A Minibinder Against a Flavobacteriales Protein-Tyrosine-Phosphatase

The target was a protein-tyrosine-phosphatase from Flavobacteriales, one of a class of enzymes that remove phosphate from tyrosine side chains.

Target sequence: MTTPSYKILTVCLGNICRSPIAHGLVEHHANSMGITVEVDSAGTIGAHSGNAPDSRSIEIMARHGIDISNQKSRKFKLDDFGYYDLILVMDRSNYEDVVSLARDEDEVSRVKMVISDQDVPDPYYGEADGFKLVYDMLNREIPVWLGGLGR

Starting design: QETLEDYFNSRNPPGYRRAYKMARDLLEQAAKVKTREEAIEVREDFYKLLNYMLRKGLIDEEIRNFFLKELEEALKKKQ

Predicted complex (target, then binder):
Amino acid sequence: MTTPSYKILTVCLGNICRSPIAHGLVEHHANSMGITVEVDSAGTIGAHSGNAPDSRSIEIMARHGIDISNQKSRKFKLDDFGYYDLILVMDRSNYEDVVSLARDEDEVSRVKMVISDQDVPDPYYGEADGFKLVYDMLNREIPVWLGGLGR
Amino acid sequence: QETLEDYFNSRNPPGYRRAYKMARDLLEQAAKVKTREEAIEVREDFYKLLNYMLRKGLIDEEIRNFFLKELEEALKKKQ
Repeated sequence: MTTPSYKILTVCLGNICRSPIAHGLVEHHANSMGITVEVDSAGTIGAHSGNAPDSRSIEIMARHGIDISNQKSRKFKLDDFGYYDLILVMDRSNYEDVVSLARDEDEVSRVKMVISDQDVPDPYYGEADGFKLVYDMLNREIPVWLGGLGR
Repeated sequence: QETLEDYFNSRNPPGYRRAYKMARDLLEQAAKVKTREEAIEVREDFYKLLNYMLRKGLIDEEIRNFFLKELEEALKKKQ
């Protein structure tokens, strides 16, 4: 039996704080668990397109041995619905923005909040401890998502 | 009175300055729009950003209305 290839997109508002951390954690945990995935990240707005992740996201991930500094931000595009099996959004606002672009029920069904009943708070406007909170929340939830793949 | 910069500075944790900068960057993108489709996309992004900032308490309605006015002026200059 071959390891299934699964395609995951992580999405937040600007694609510089939360979704880059989620992106790196998907890669990290999938590798540790022996799961083959392809992962990218995107934002619901394009204000930061082409930029590296926020330096505070890079720093918190580096403290945990994960280098995300080569990621580049981009805006979510309609073709992402056809390419990715799972689109993980960070909060209810991200969810609503992404599903508003969906063209059918299949595309809607691919979009899931990473924590079904809770937002991952946007740390962009706050202090560095907000980035640790985001890391801790995503590090807890992403292995659960990865453990459920292929069922 | 109070200028937009003074408003953000008087409430100035680092997050407010980042919110202001992001709004200004989108206004600069609006000034560079060349097509109707680009204008629609920039307007949608700007509304998403301003509504998010209002919900988070980073701006008030006066500042939101100021930025909306600036967006429409920037888009008109490309007509």

The starting design was a helical minibinder of 79 residues that took up no well-defined position on the target. All structures and binding outcomes described here were computed, not measured. Each step made one swap in the baseline, the best design up to that point, and was compared with it.

Step 1. Judged against the baseline, R18K conferred no change in predicted binding. The swap kept a positive charge in the binder's second helix, replacing a guanidinium group with a smaller amine. Neither version settled on the target, so there were no reliable contacts to compare, and Arg18 stayed.

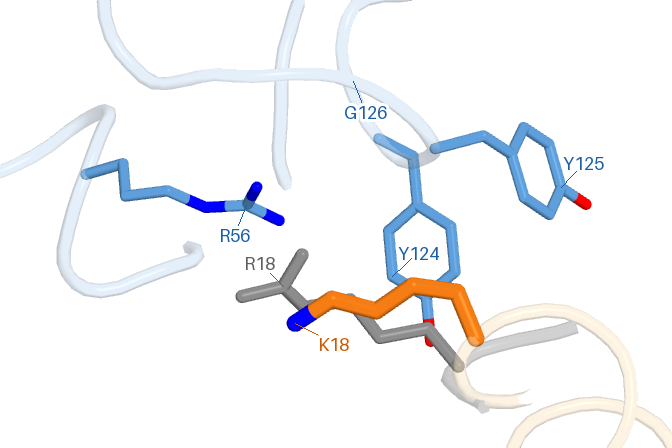
The R18K swap near target Arg56, Tyr124, Tyr125 and Gly126, with the old side chain gray, the new one orange and target residues blue. In every panel, a dashed line is a polar contact in that particular model; some don't hold up in repeat predictions, and the text doesn't count them.

Step 2. G15V was tried, and modelled binding held steady. Valine added bulk and restricted the backbone at a flexible loop position of the binder. The complex remained undefined, and the swap was set aside.

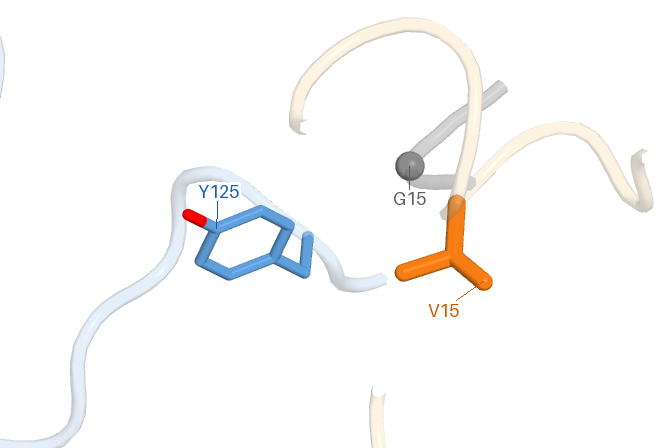
The G15V swap, shown with target Tyr125.

Step 3. With P14R present, the binder's hold on the target was expected to stay about the same. A rigid proline in the same loop gave way to a long, positive side chain, but no dependable docking emerged. Pro14 was retained.

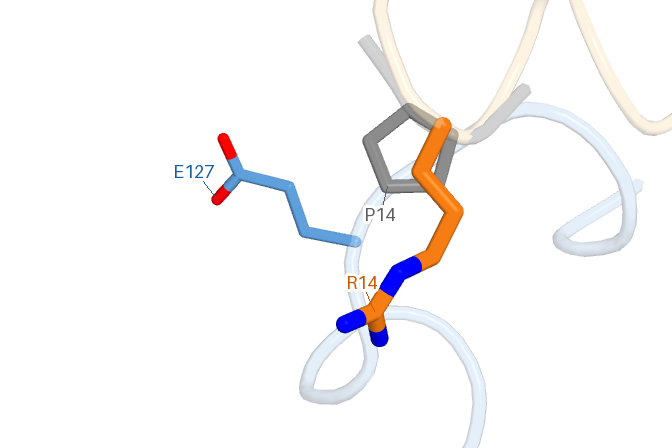
The P14R swap, shown with target Glu127.

Step 4. Binding under R18E was predicted to be essentially unchanged. Reversing the charge at binder position 18 did no more to place the binder than conserving it had. Without a settled complex, neither result revealed which charge suited the position, and arginine remained.

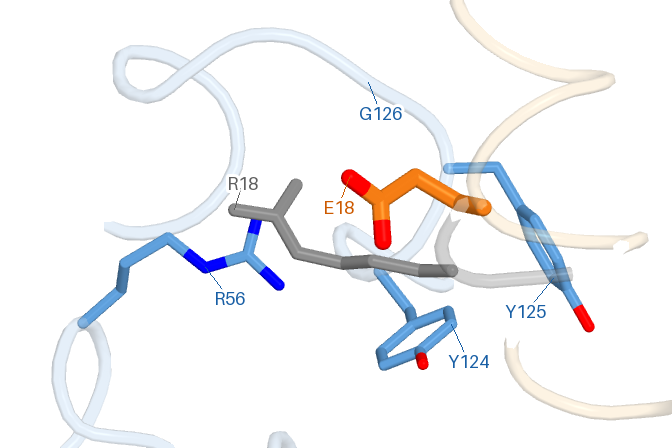
The R18E swap, shown with target Arg56, Tyr124, Tyr125 and Gly126.

Step 5. With L58F in place, the binder plausibly bound about as before, according to the model. The swap offered a larger, aromatic surface in the loop after the binder's third helix. Its placement on the target was still uncertain, and Leu58 was kept.

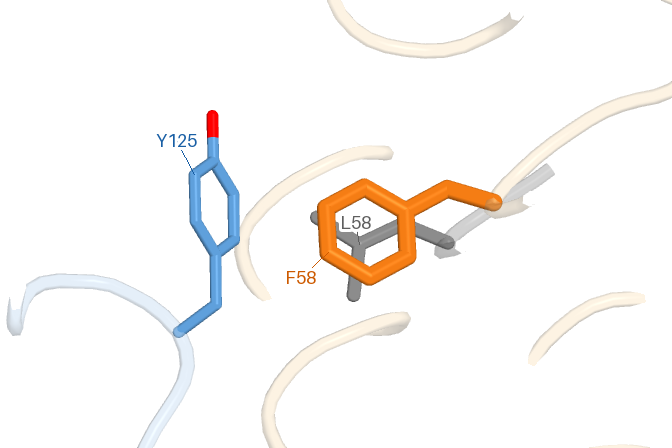
The L58F swap, shown with target Tyr125.

Step 6. Relative to the baseline, A19G made no appreciable difference to computed binding. It removed a methyl group from the binder's second helix and introduced a residue that generally favors helices less. With no clear binding mode on either side of the comparison, the starting design remained the baseline.

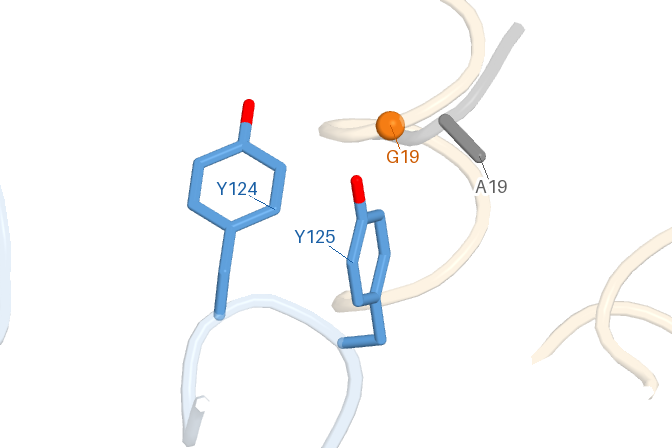
The A19G swap, shown with target Tyr124 and Tyr125.

Step 7. M22Y was tried, and modelled binding rose. The design with methionine at this position in the second helix had lacked a defined seat. Binder Tyr22 now packed against target His48, Tyr124 and Tyr125 and formed a hydrogen bond with His48. A tyrosine presents a flat, rigid ring to neighboring aromatics and a hydroxyl that selects a direction, a combination that probably fixed the binder's orientation where flexible methionine could not. M22Y entered the baseline.

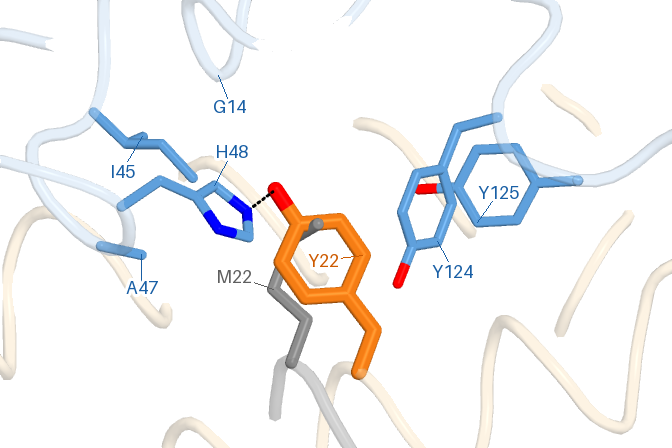
The M22Y swap among target Gly14, Ile45, Ala47, His48, Tyr124 and Tyr125.

Step 8. With M53E present, the binder's hold was predicted to tighten. Met53, in the binder's third helix, had rested against target Tyr125. Glutamate preserved that packing and added a hydrogen bond to the same tyrosine, suggesting that the site suited a long side chain with a polar tip. Elsewhere, binder Arg18 gained a hydrogen bond to the backbone of target Tyr124, and binder Tyr52 gained one to the target's own Arg18. The swap was carried forward alongside M22Y.

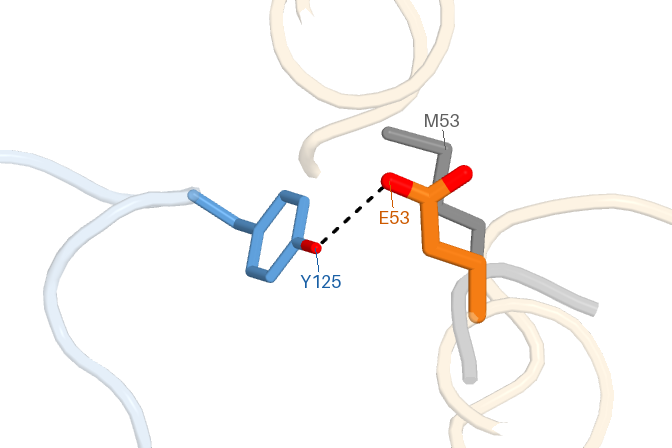
The M53E swap, shown with target Tyr125.

Step 9. Binding under I63A was predicted to be impaired. Neither isoleucine nor alanine at this position in the binder's fourth helix made lasting contact with the target. Yet binder Ala19 lost its packing against target Tyr125, and binder Arg55 lost a hydrogen bond to target Ser93. The effect was evidently indirect, perhaps because the larger side chain helped hold the binder's helices in register. Ile63 was retained.

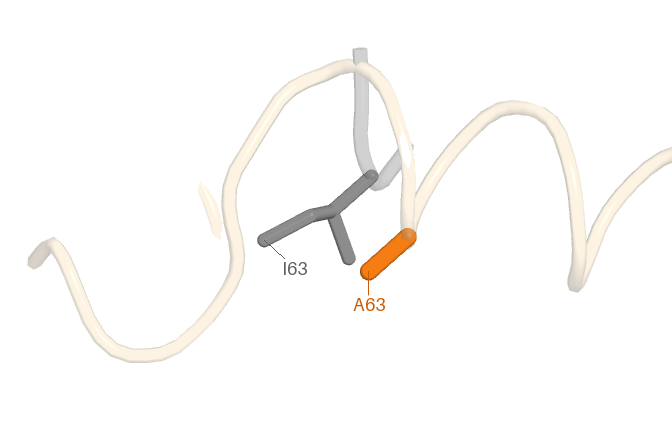
The I63A swap, with no target residue near enough to be drawn.

Step 10. With E53V in place, the binder was modelled to bind far worse. Binder Glu53 had both packed against target Tyr125 and hydrogen-bonded to it, whereas the valine design had no reliable placement at all. Loss of the hydrogen bond was unlikely to be the whole cause, since methionine had supported docking without it. Valine is shorter than either residue and branches next to the backbone, so it may have failed to reach the tyrosine or sat poorly in the helix. Glu53 stayed.

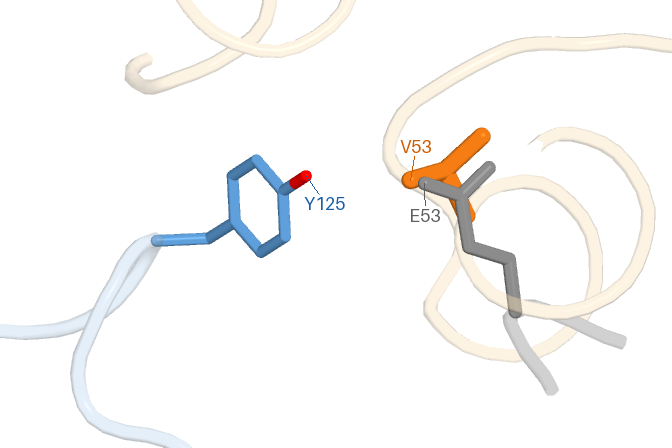
The E53V swap, shown with target Tyr125.

Step 11. Judged against the baseline, Y52V greatly diminished predicted binding. From the binder's third helix, Tyr52 had packed against target Leu13, Ser93, Asp122 and Tyr125 while hydrogen-bonding to target Arg18, Asp91 and Asp122. With valine, the complex was no longer well defined. Tyrosine appeared to act as an anchor, its ring filling space and its polar end meeting charged partners. Because valine removed both ring and hydroxyl, their contributions could not be separated. Tyr52 was kept.

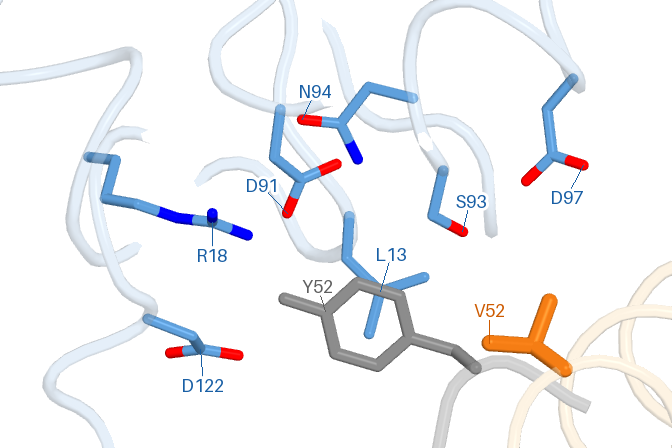
The Y52V swap among target Leu13, Arg18, Asp91, Ser93, Asn94, Asp97 and Asp122.

Step 12. E44R was tried, and modelled binding dropped sharply. Glu44, in the binder's third helix, had only grazed target Lys75, and arginine found no consistent partner. The interface shifted: binder Lys48 moved away from Lys75 and packed against target Asp97, and binder Leu49 met target Ile45. Meanwhile the hydrogen bonds from binder Tyr22 to target His48 and from binder Tyr52 to target Arg18 disappeared. Extra positive charge near Lys75 may have displaced the helix and disturbed both tyrosines, although the faint original contact did not by itself explain so large a loss. The baseline was unchanged.

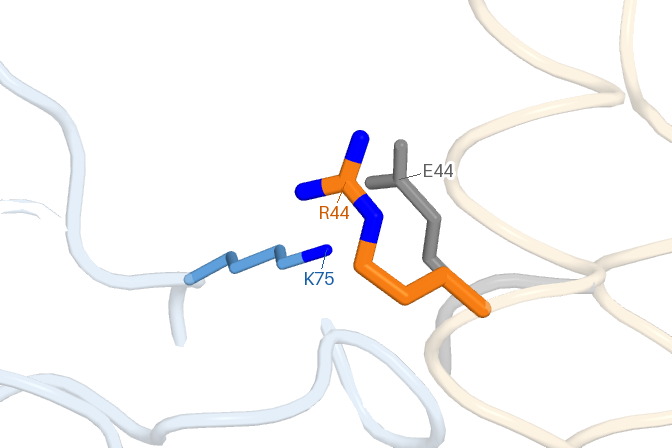
The E44R swap, shown with target Lys75.

Step 13. With K56E present, the binder's hold was expected to loosen. Lys56, late in the binder's third helix, had formed salt bridges with target Asp91 and Asp119, while glutamate made no sustained contact. Binder Tyr52 also lost its packing against target Leu13 and its hydrogen bond to target Arg18, and binder Arg18 lost its bond to the backbone of target Tyr124. A negative charge facing the aspartates was probably repelled, unsettling the neighboring anchor. Lys56 remained.

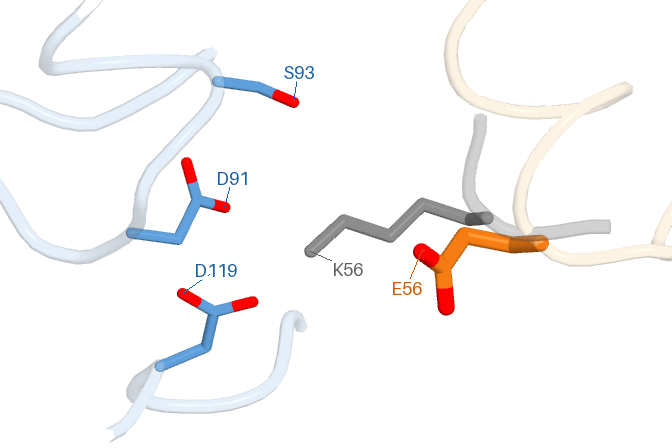
The K56E swap, shown with target Asp91, Ser93 and Asp119.

Step 14. Binding under K48I was predicted to be improved. Lys48, midway along the binder's third helix, had packed against target Ile45 and hydrogen-bonded to the backbone of target Thr44, but it also held a positive charge close to target Lys75. Isoleucine packed against both Thr44 and Ile45 and carried no charge. Salt bridges appeared between binder Glu44 and target Lys75 and between binder Arg55 and target Asp97. The backbone of target Ala47 exchanged its hydrogen bond with binder Gln29 for one with binder Asp45. Nonpolar packing and relief of repulsion seemed to outweigh the lost hydrogen bonds, and K48I joined the baseline.

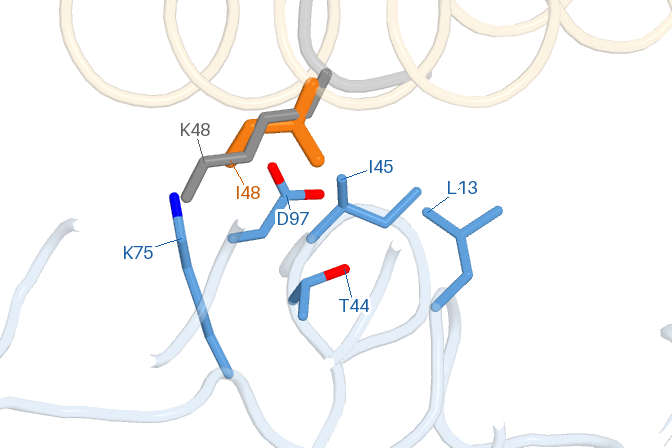
The K48I swap among target Leu13, Thr44, Ile45, Lys75 and Asp97.

Step 15. With K21D in place, the model suggested that the binder bound about the same. Neither residue at this position in the binder's second helix engaged the target consistently, which probably explained why even a charge reversal was tolerated. The swap was not adopted.

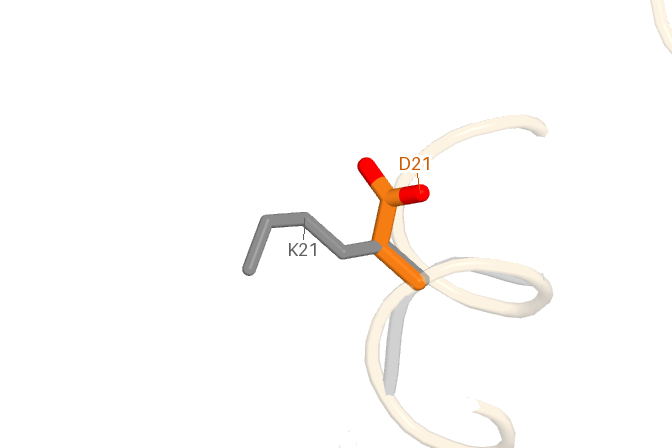
The K21D swap, with no target residue within drawing range.

Step 16. Against the baseline, R55K conferred no clear change in computed binding. Arg55, in the binder's third helix, had packed against target Ser93 and formed a salt bridge with target Asp97. Lysine paired with target Glu96 instead, and binder Gln29 regained its hydrogen bond to the backbone of target Ala47. This acidic stretch apparently accommodated either positive side chain. Arg55 was retained.

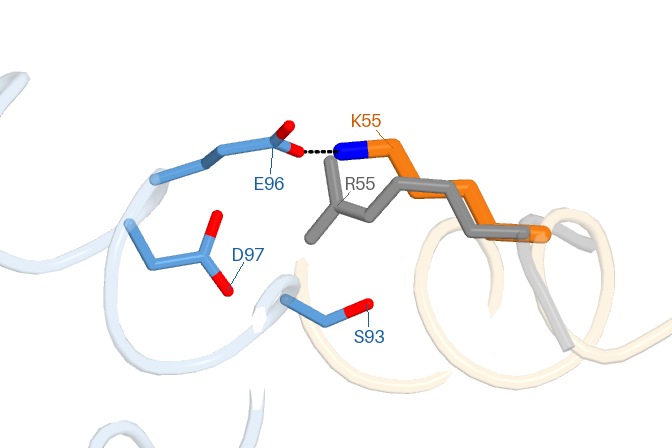
The R55K swap, shown with target Ser93, Glu96 and Asp97.

Step 17. E44R was tried on the baseline that now carried Ile48, and modelled binding fell. The salt bridge from binder Glu44 to target Lys75 gave way to an encounter between like charges. Binder Asp45 lost its hydrogen bond to the backbone of target Ala47, while binder Gln29 bonded to that backbone and packed against the residue. The loss was smaller than in step 12, possibly because Lys48 no longer added to the local positive charge. Glu44 stayed.

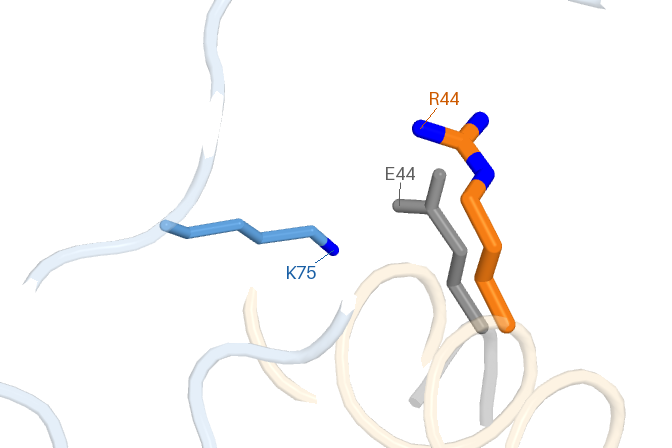
The E44R swap, shown with target Lys75.

Step 18. With K56L present, the binder's hold was predicted to remain about level. The salt bridges from binder Lys56 to target Asp91 and Asp119 were lost, but leucine packed against target Tyr125, and binder Gln29 hydrogen-bonded to the backbone of target Ala47. These new contacts may have compensated. Read with step 13, the result suggested that a positive charge here was replaceable, whereas a negative one was unfavorable. The baseline kept Lys56.

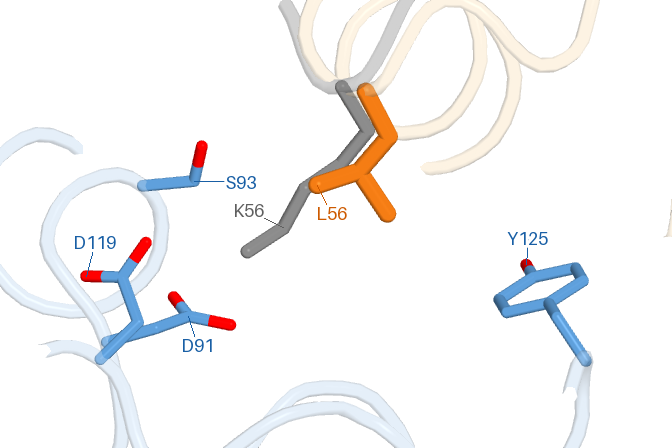
The K56L swap, shown with target Asp91, Ser93, Asp119 and Tyr125.

The best design overall carried M22Y+K48I+M53E. It was predicted to bind far better than the starting design, through a confidently modelled interface.

Final design: QETLEDYFNSRNPPGYRRAYKYARDLLEQAAKVKTREEAIEVREDFYILLNYELRKGLIDEEIRNFFLKELEEALKKKQ

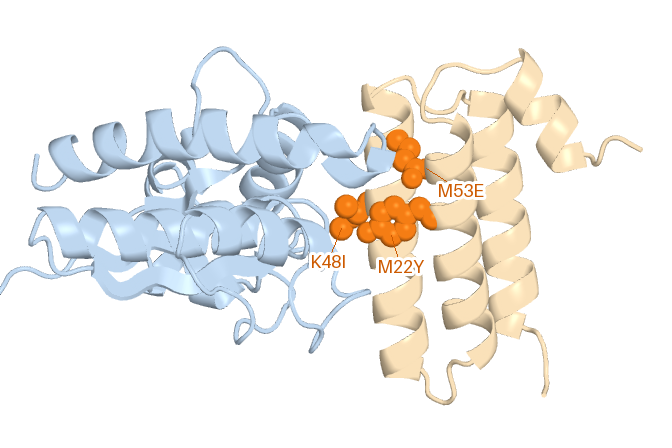
The final complex, with the target pale blue, the binder pale orange and the side chains that differ from the start as orange spheres.

For this target, the predictions favored an interface built on tyrosines at binder positions 22 and 52. Tyr22 lay against target Leu13, His48, Tyr124 and Tyr125, and Tyr52 reached the polar cluster of target Arg18, Asp91 and Asp122. Position 53 called for a long side chain against target Tyr125, preferably glutamate with its hydrogen bond. Binder Arg18, Ala19 and Leu58 also packed against that tyrosine, but they had been varied only before the binder docked, so their preferences remained open.

Around these anchors, the predictions favored complementary charge and nonpolar packing. Binder Glu41, Glu44 and Asp45 paired with target Lys75, and position 48 was better served by isoleucine than by lysine against target Thr44 and Ile45. Position 55 accepted arginine or lysine, and position 56 lysine or leucine. The choices to avoid were positive charge near target Lys75, negative charge facing target Asp91 and Asp119, a short valine at binder position 52 or 53, and trimming binder Ile63, which mattered without itself contacting the target.